Engineer: The target is an oxidoreductase from Opitutae, possibly just one domain of it.

Target sequence: MKILITGASSGIGAATAVHFAEQGWQVTIAGRDRERLEGVYTSLRGSGHELVCGDILDWAEDPKSMPQFGALNAMVWSAGCCRLAAGMLLRAPLLERTLKTNLVAPMVVTSHLYRTKQLVDGARVVWLGSQSAHDAGEGFSMYAASKGGLSAAARVLAKEFSQRKVALHCVEPATVNTPMTKALIEDFPELPKKLDHKIIEVDEVVSEVARLISSSIRP

Starting minibinder: SNDEYIEAFLKKIRKYFPDFDDDEYLESVREALKEFVEENGLDLDDPEDRKKYKEHTLNFVPIQ

Folding the sequences together gives this model.
Amino acid sequence: MKILITGASSGIGAATAVHFAEQGWQVTIAGRDRERLEGVYTSLRGSGHELVCGDILDWAEDPKSMPQFGALNAMVWSAGCCRLAAGMLLRAPLLERTLKTNLVAPMVVTSHLYRTKQLVDGARVVWLGSQSAHDAGEGFSMYAASKGGLSAAARVLAKEFSQRKVALHCVEPATVNTPMTKALIEDFPELPKKLDHKIIEVDEVVSEVARLISSSIRP
Amino acid sequence: SNDEYIEAFLKKIRKYFPDFDDDEYLESVREALKEFVEENGLDLDDPEDRKKYKEHTLNFVPIQ
């Protein structure tokens, strides 16, 4: 079984990569930070894993520039960014960049992998959305718009991709207690007061992703 | 000075924006914080004004 994971250099993506390697999958990890990716790569149990250092925005602009990933049984899109701005200070360039990273790239790249049959018939795709798509947190309008759009697109594309029995899910976790989140809270102790009050563990998200990909019909 | 506090905040969050294209975003944050301080007449050497400022800075911390 072969899986591609974007945003795999840290956080949820890295933990998901470790999990699937432990389950005996061939894991392709992708991200922008080569050094962090190499660290994750060396931690993967088993063999046959691949590392791809690349910029998802380049892939979104020109999908043919992506490497050939081969026959994928699953994909997890964990790459994303979060930029906050007060509503009165929204600027088009920042909003566009947020939408390109969090919405355009996963849609275009997944579409390309589906069209080129790199996602095999019966493949399972998971996009990491966010509960922020549904919360009214101050400063989150750009992020929430991007993750709300991602969720809406997933509902439509799930129907279309079912023609080849390719499943597409958008998982919407609350704030996840990644190393980055822990560091942010250490630097800004009042920060949890500004979030929804629920912070969940990385393992909770990885378990849900694994459930959606590793059904009882898997080997 | 007000600028010193703003630069200290930017330095503190910059490690969470390692990408080169984040420089334009961080510049927009600088501009937003300067506007907030000026619009509200804040003197960040005054602890009460600095408290209002610090609360406002949390709107730019990139937690998801």

Analyst: All structures and binding effects here are model predictions, not experimental findings.

Engineer: With Lys15→Glu and Ile63→Val, is the binder predicted to become less sticky toward the target?

Analyst: Yes, less sticky, so the starting design remains the baseline. In the binder's first helix, Lys15 forms a salt bridge with target Asp187. Glutamate shares that residue's charge and finds no steady partner, though binder Lys12 picks up the bridge. In the tail, Val63 keeps isoleucine's contacts with target Thr175, Thr181, Leu191 and Leu195, but neighboring Pro62 and Gln64 lose contacts. Either mutation could be responsible.

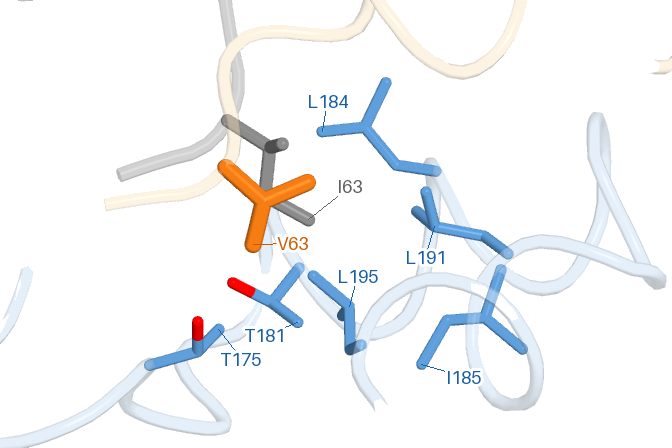
Ile63→Val near target Thr175, Thr181, Leu191 and Leu195, with the old side chain gray, the new one orange and target residues blue. In every panel, a dashed line is a polar contact in that particular model; the discussion ignores those that don't recur across predictions.

Engineer: In what direction, if any, would Asn59→Thr move predicted binding?

Analyst: Downward. Asn59, in the binder's third helix, hydrogen-bonds to target Lys194. Threonine only grazes Leu84, Glu138 and Lys194, probably because its hydroxyl cannot reach as far as the amide.

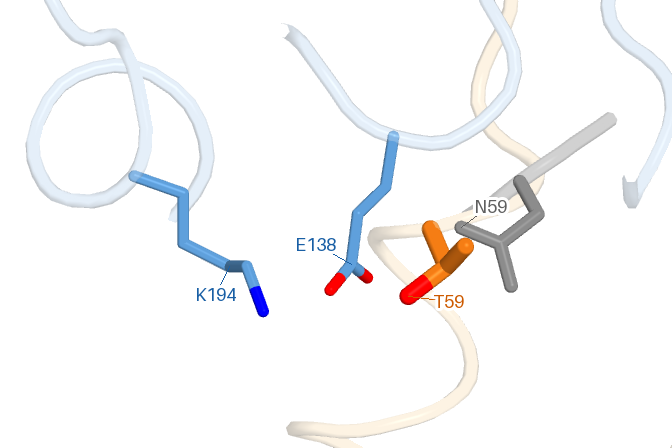
Asn59→Thr beside target Glu138 and Lys194.

Engineer: Could Asp19→Arg with Glu31→Gln give a tighter hold?

Analyst: No, the predicted hold stays similar, and the baseline stands. Loop residue Asp19 trades its salt bridge with target Arg32 for an arginine lying against Arg83, close to both positive charges. Binder Phe17 also loses contact with Arg83. Position 31, in the second helix, has no steady partner either way. The contacts don't explain why the like charges are tolerated.

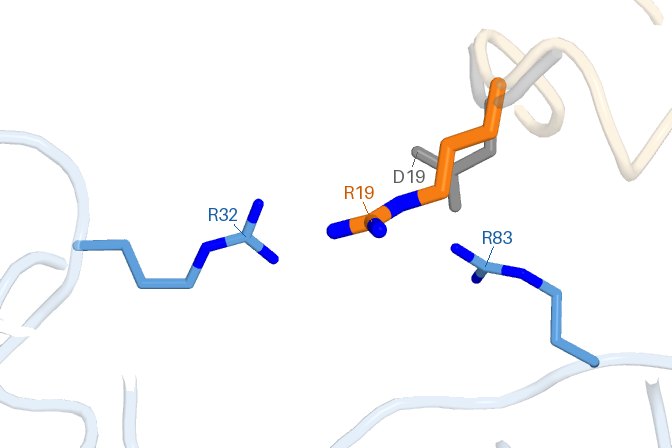
Asp19→Arg near target Arg32 and Arg83, with the old binder laid onto the new pose.

Engineer: True or false: Asp22→Gln with Gln64→Glu would boost affinity.

Analyst: False; predicted affinity falls steeply, and no reliable binding arrangement emerges. In the baseline, loop residue Asp22 pairs with target Arg83, while terminal Gln64 rests against Cys82 and Tyr143 and hydrogen-bonds to Tyr143 and Thr175. Removing the first charge or adding the second could be costly, but this design cannot separate them.

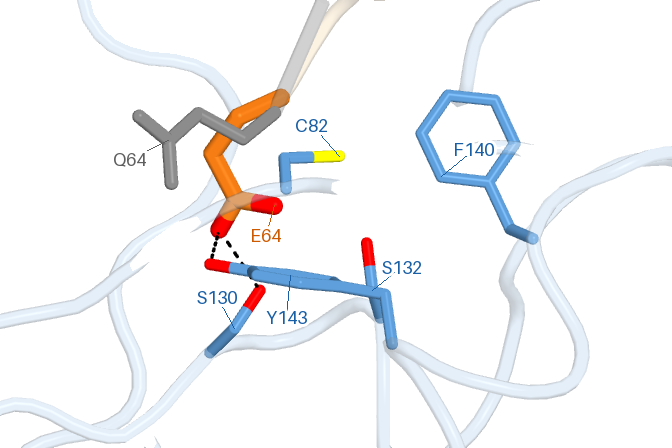
Gln64→Glu among target Cys82, Ser132, Phe140 and Tyr143.

Engineer: In which direction do Lys15→Arg and Asp22→Glu push binding?

Analyst: Sharply downward in the prediction, with the binder's placement left uncertain. Both mutations keep the charges that pair with target Asp187 and Arg83. Charge alone therefore seems insufficient, and length or shape may matter at one or both positions.

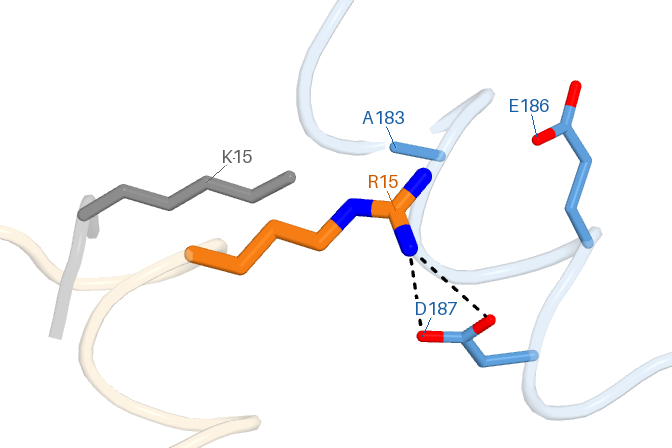
Lys15→Arg near target Ala183, Glu186 and Asp187.

Engineer: Does the binder become less sticky with Ile13→Val and Leu58→Gln?

Analyst: Yes, it is predicted to be far less sticky, and it has no dependable fit. Ile13 in the first helix and Leu58 in the third both lean on target Phe188, with Leu58 also meeting Glu190 and Lys194. Shrinking one and making the other polar plausibly weakens the hydrophobic cover around that ring.

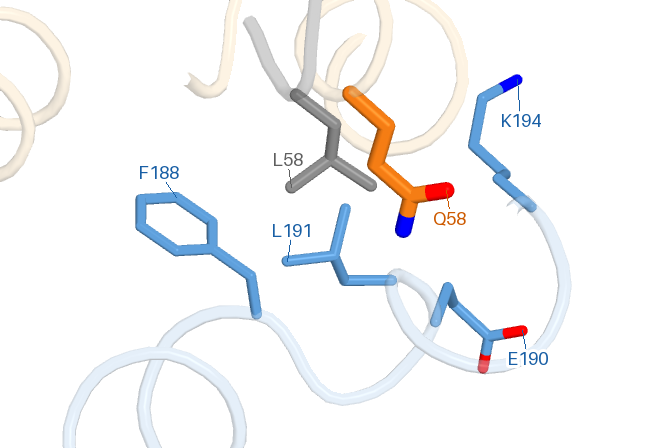
Leu58→Gln near target Phe188, Glu190, Leu191 and Lys194.

Engineer: Which way, if any, would Lys15→Asn with Asp22→Thr move binding?

Analyst: A long way down, by the prediction, without a trustworthy complex. Neutral side chains cannot make the baseline's salt bridges to target Asp187 and Arg83. Every replacement of Asp22 so far accompanies a large loss, which suggests aspartate matters, although each comes with a second mutation.

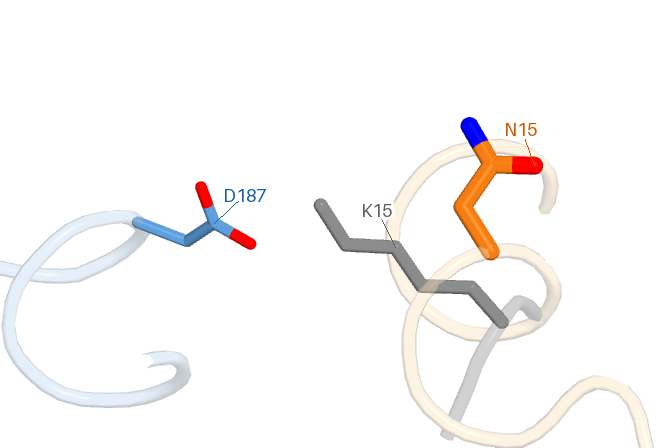
Lys15→Asn near target Asp187, with the variant laid onto the earlier design's pose.

Engineer: Could Tyr16→Val tighten the hold?

Analyst: No, the modelled hold is much looser, and the binder finds no settled position. From the first helix, Tyr16 lies against target Met180, Ala183 and Leu184 and hydrogen-bonds to Asp187 and the Ala183 backbone. Valine has neither the broad ring nor the hydroxyl, so it probably sacrifices both packing and polar anchoring.

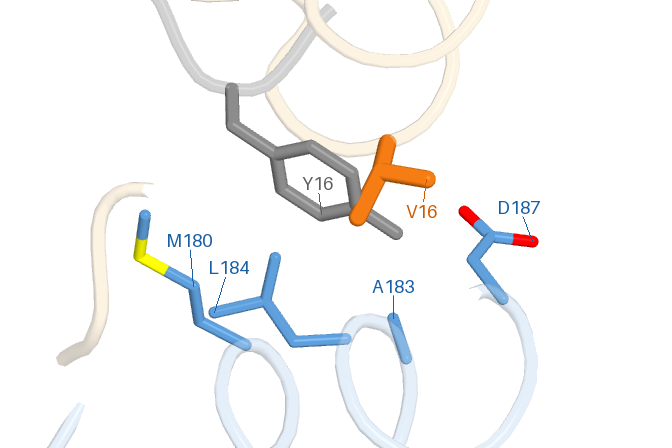
Tyr16→Val near target Met180, Ala183, Leu184 and Asp187, with the variant laid onto the earlier design's pose.

Engineer: True or false: Phe9→Leu would raise affinity.

Analyst: False; computed affinity drops heavily, and the docking becomes unreliable. Phe9, also in the first helix, sits against target Phe188. Leucine is still hydrophobic, so the loss suggests that the ring's size or flat face matters, whether against the target or within the binder's own core.

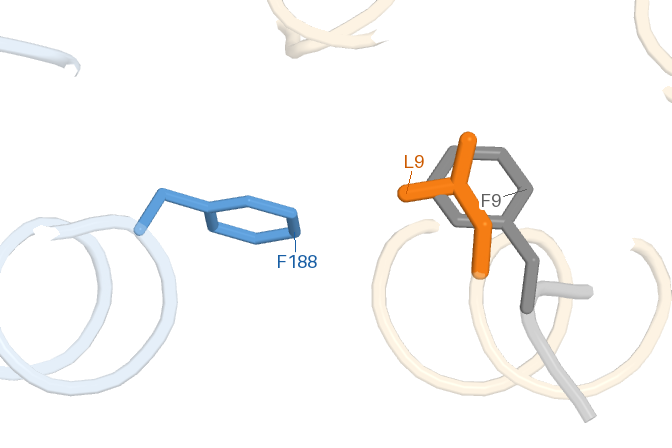
Phe9→Leu beside target Phe188.

Engineer: Where does Pro62→Ile push binding?

Analyst: Predicted binding goes far down, with no convincing arrangement. Pro62 touches target Leu184 from the binder's tail. Proline restricts the backbone, so it may hold neighboring Val61 and Ile63 against their hydrophobic patch in a way isoleucine cannot.

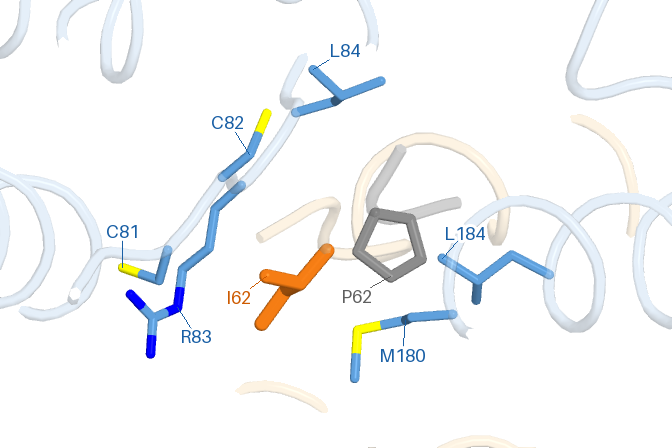
Pro62→Ile near target Cys82, Leu84, Met180 and Leu184.

Engineer: With Asp21→Glu and Tyr25→His, does the binder become less sticky?

Analyst: No, it is predicted to be stickier, and this design becomes the baseline. Loop residue Asp21 hardly reaches target Arg97, whereas the longer glutamate forms a salt bridge with it. In the second helix, His25 keeps tyrosine's contacts with Arg83 and Leu94 and its hydrogen bond to the Leu84 backbone, and now also nestles against Leu84. Binder Glu35 gains contact with target Met88. Better reach and a snugger ring may both help.

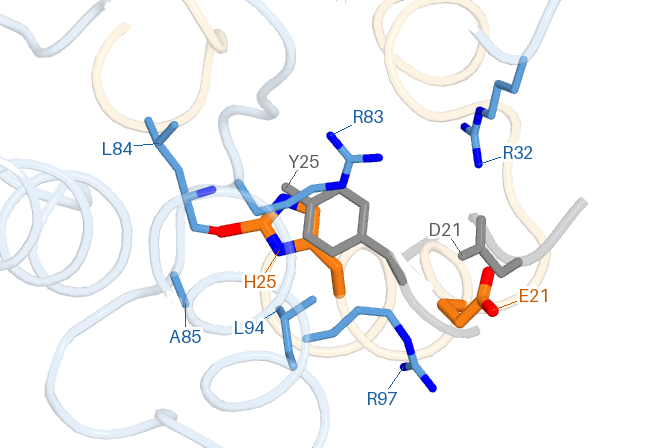
Tyr25→His and Asp21→Glu near target Arg83, Leu84, Leu94 and Arg97.

Engineer: In what direction, if any, would Pro62→Trp move binding?

Analyst: Steeply downward in the model, again with no clear placement. Tryptophan offers much more surface than the proline that meets target Leu184, but it may crowd the site and loosen the tail. Together with the isoleucine result, this suggests a need for proline's compact, rigid shape.

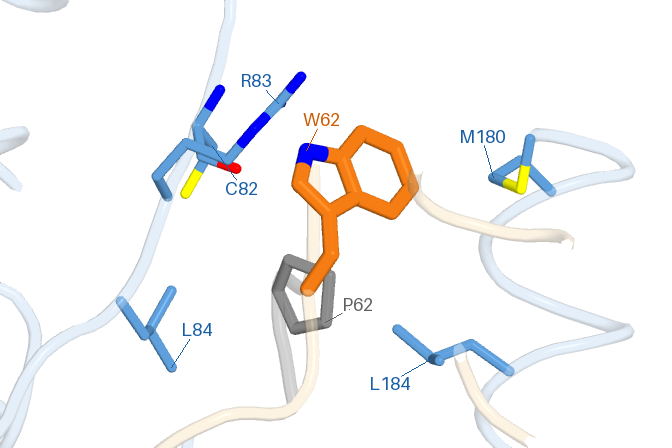
Pro62→Trp near target Cys82, Leu84, Met180 and Leu184.

Engineer: Could Ile13→Met with Lys15→Ala give a tighter hold?

Analyst: Yes, a tighter predicted hold, and both mutations join the baseline. Met13 stays against target Phe188, while Ala15 gives up the salt bridge to Asp187, so that bridge appears dispensable here. Nearby, binder Lys12 loses its Asp187 contacts, Tyr16 shifts its packing from Met180 to Asp187, and Phe17 settles onto Met180 and Leu184. Flexible methionine and helix-favoring alanine may let this segment seat better, though their shares are unknown.

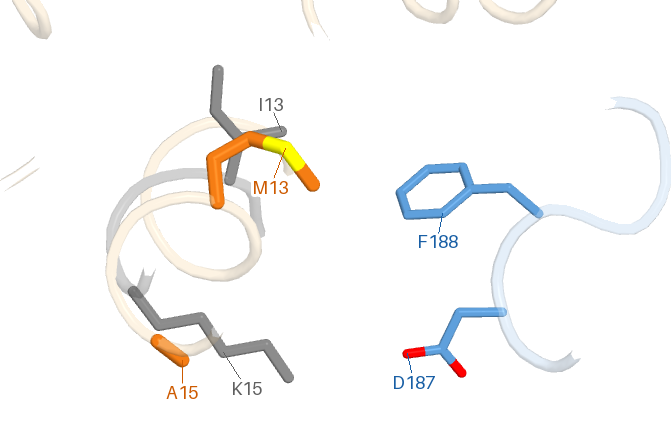
Ile13→Met and Lys15→Ala near target Asp187 and Phe188.

Engineer: True or false: Glu24→Val would boost affinity.

Analyst: False; expected affinity goes down substantially. In the baseline, Glu24 in the second helix forms a salt bridge with target Arg97. Valine touches Leu94 and Arg97 but cannot pair with the charge, and binder Asn59 also loses its hydrogen bond to Lys194. Nonpolar contact seems a poor substitute for an acid here.

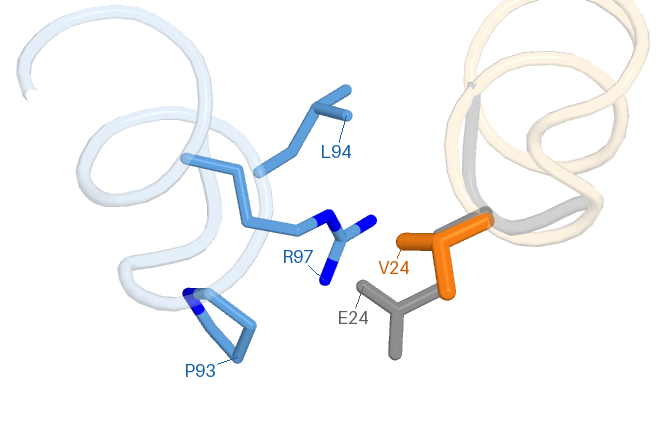
Glu24→Val near target Pro93, Leu94 and Arg97.

Engineer: In which direction does Gln64→Arg push binding?

Analyst: Nowhere; predicted binding stays about level, so the baseline keeps glutamine. Arginine adds contacts with target Cys81 and Tyr143, and the hydrogen bond from this residue's backbone to Thr175 persists. That bond needs no particular side chain, which may explain the tolerance.

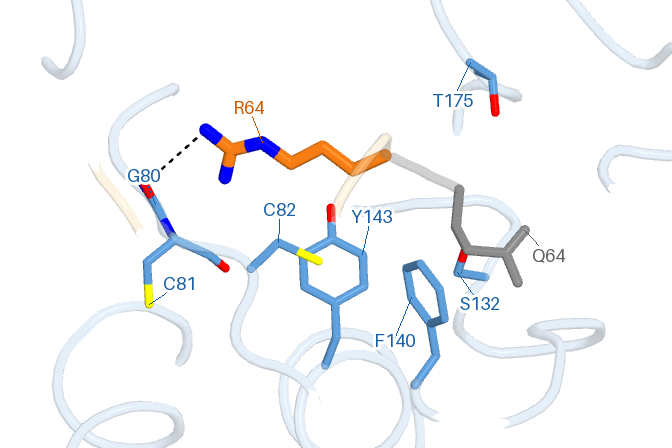
Gln64→Arg near target Cys81, Tyr143 and Thr175.

Engineer: Does Phe60→Tyr make the binder less sticky?

Analyst: No, it comes out stickier in the prediction, and Tyr60 enters the baseline. This third-helix ring stays against target Leu84 and Ala85 and now also reaches Gly139. The added hydroxyl probably extends the fit, though no new hydrogen bond is evident.

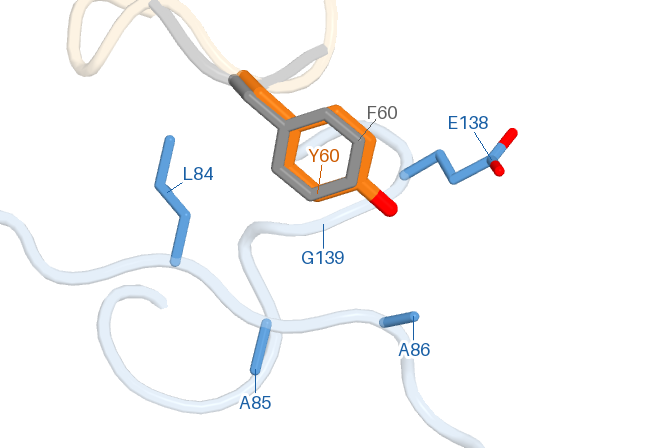
Phe60→Tyr near target Leu84, Ala85 and Gly139.

Engineer: Which way, if any, would Asn59→Gln with Tyr60→Phe move binding?

Analyst: Strongly downward, as modelled. Baseline Asn59 hydrogen-bonds to target Glu138 and touches Lys194, but glutamine keeps only a contact with Glu138. Phe60 leaves Leu84 and Gly139 to lie on Ala85 and Ala86. Despite some new contacts elsewhere, binder Ser28 and Gln64 lose their hydrogen bonds to target Leu84 and Thr175. The drop exceeds tyrosine's earlier gain, hinting that the longer amide also hurts.

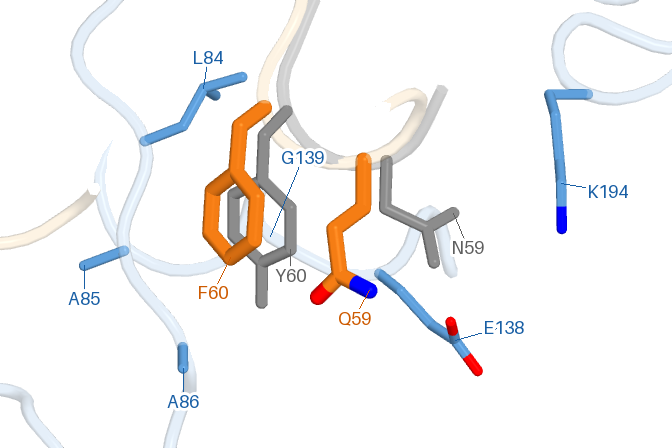
Asn59→Gln and Tyr60→Phe near target Leu84, Ala85, Glu138, Gly139 and Lys194.

Engineer: Which design is best overall?

Analyst: The one carrying Ile13→Met, Lys15→Ala, Asp21→Glu, Tyr25→His and Phe60→Tyr. It is predicted to bind far better than the start, with a confidently modelled interface.

Final sequence: SNDEYIEAFLKKMRAYFPDFEDDEHLESVREALKEFVEENGLDLDDPEDRKKYKEHTLNYVPIQ

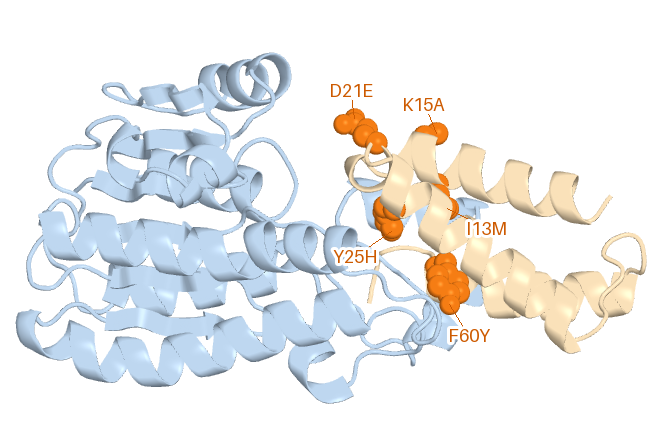
The whole final complex, with the target pale blue, the binder pale orange and side chains that differ from the start as orange spheres.

Engineer: What does this target want from a binder?

Analyst: The predictions favor hydrophobic cover on target Phe188, Leu184 and Leu191. In the final design, binder Phe9, Met13 and Leu58 surround Phe188, while Phe17, Val61 and Ile63 cover the neighboring patch. Tyr16 supplies both a ring and hydrogen bonds near Ala183 and Asp187, and compact Pro62 probably shapes the tail.

They also favor acids facing target Arg83 and Arg97. Binder Asp22 and Glu24 make those salt bridges in the final design, where Glu21 no longer holds a steady contact. Around target Leu84, the preferred rings are His25 and Tyr60, with the short amide of Asn59 reaching Glu138 and Lys194. Positions 19 and 31 appear forgiving, position 64 accepts arginine, and position 15 can do without a charge.

The predictions argue against shrinking the aromatics at 9 and 16, putting bulk in place of Pro62, making Glu24 nonpolar or replacing Asn59. Changing Asp22 or making Leu58 polar also looks risky, though that evidence comes only from paired mutations.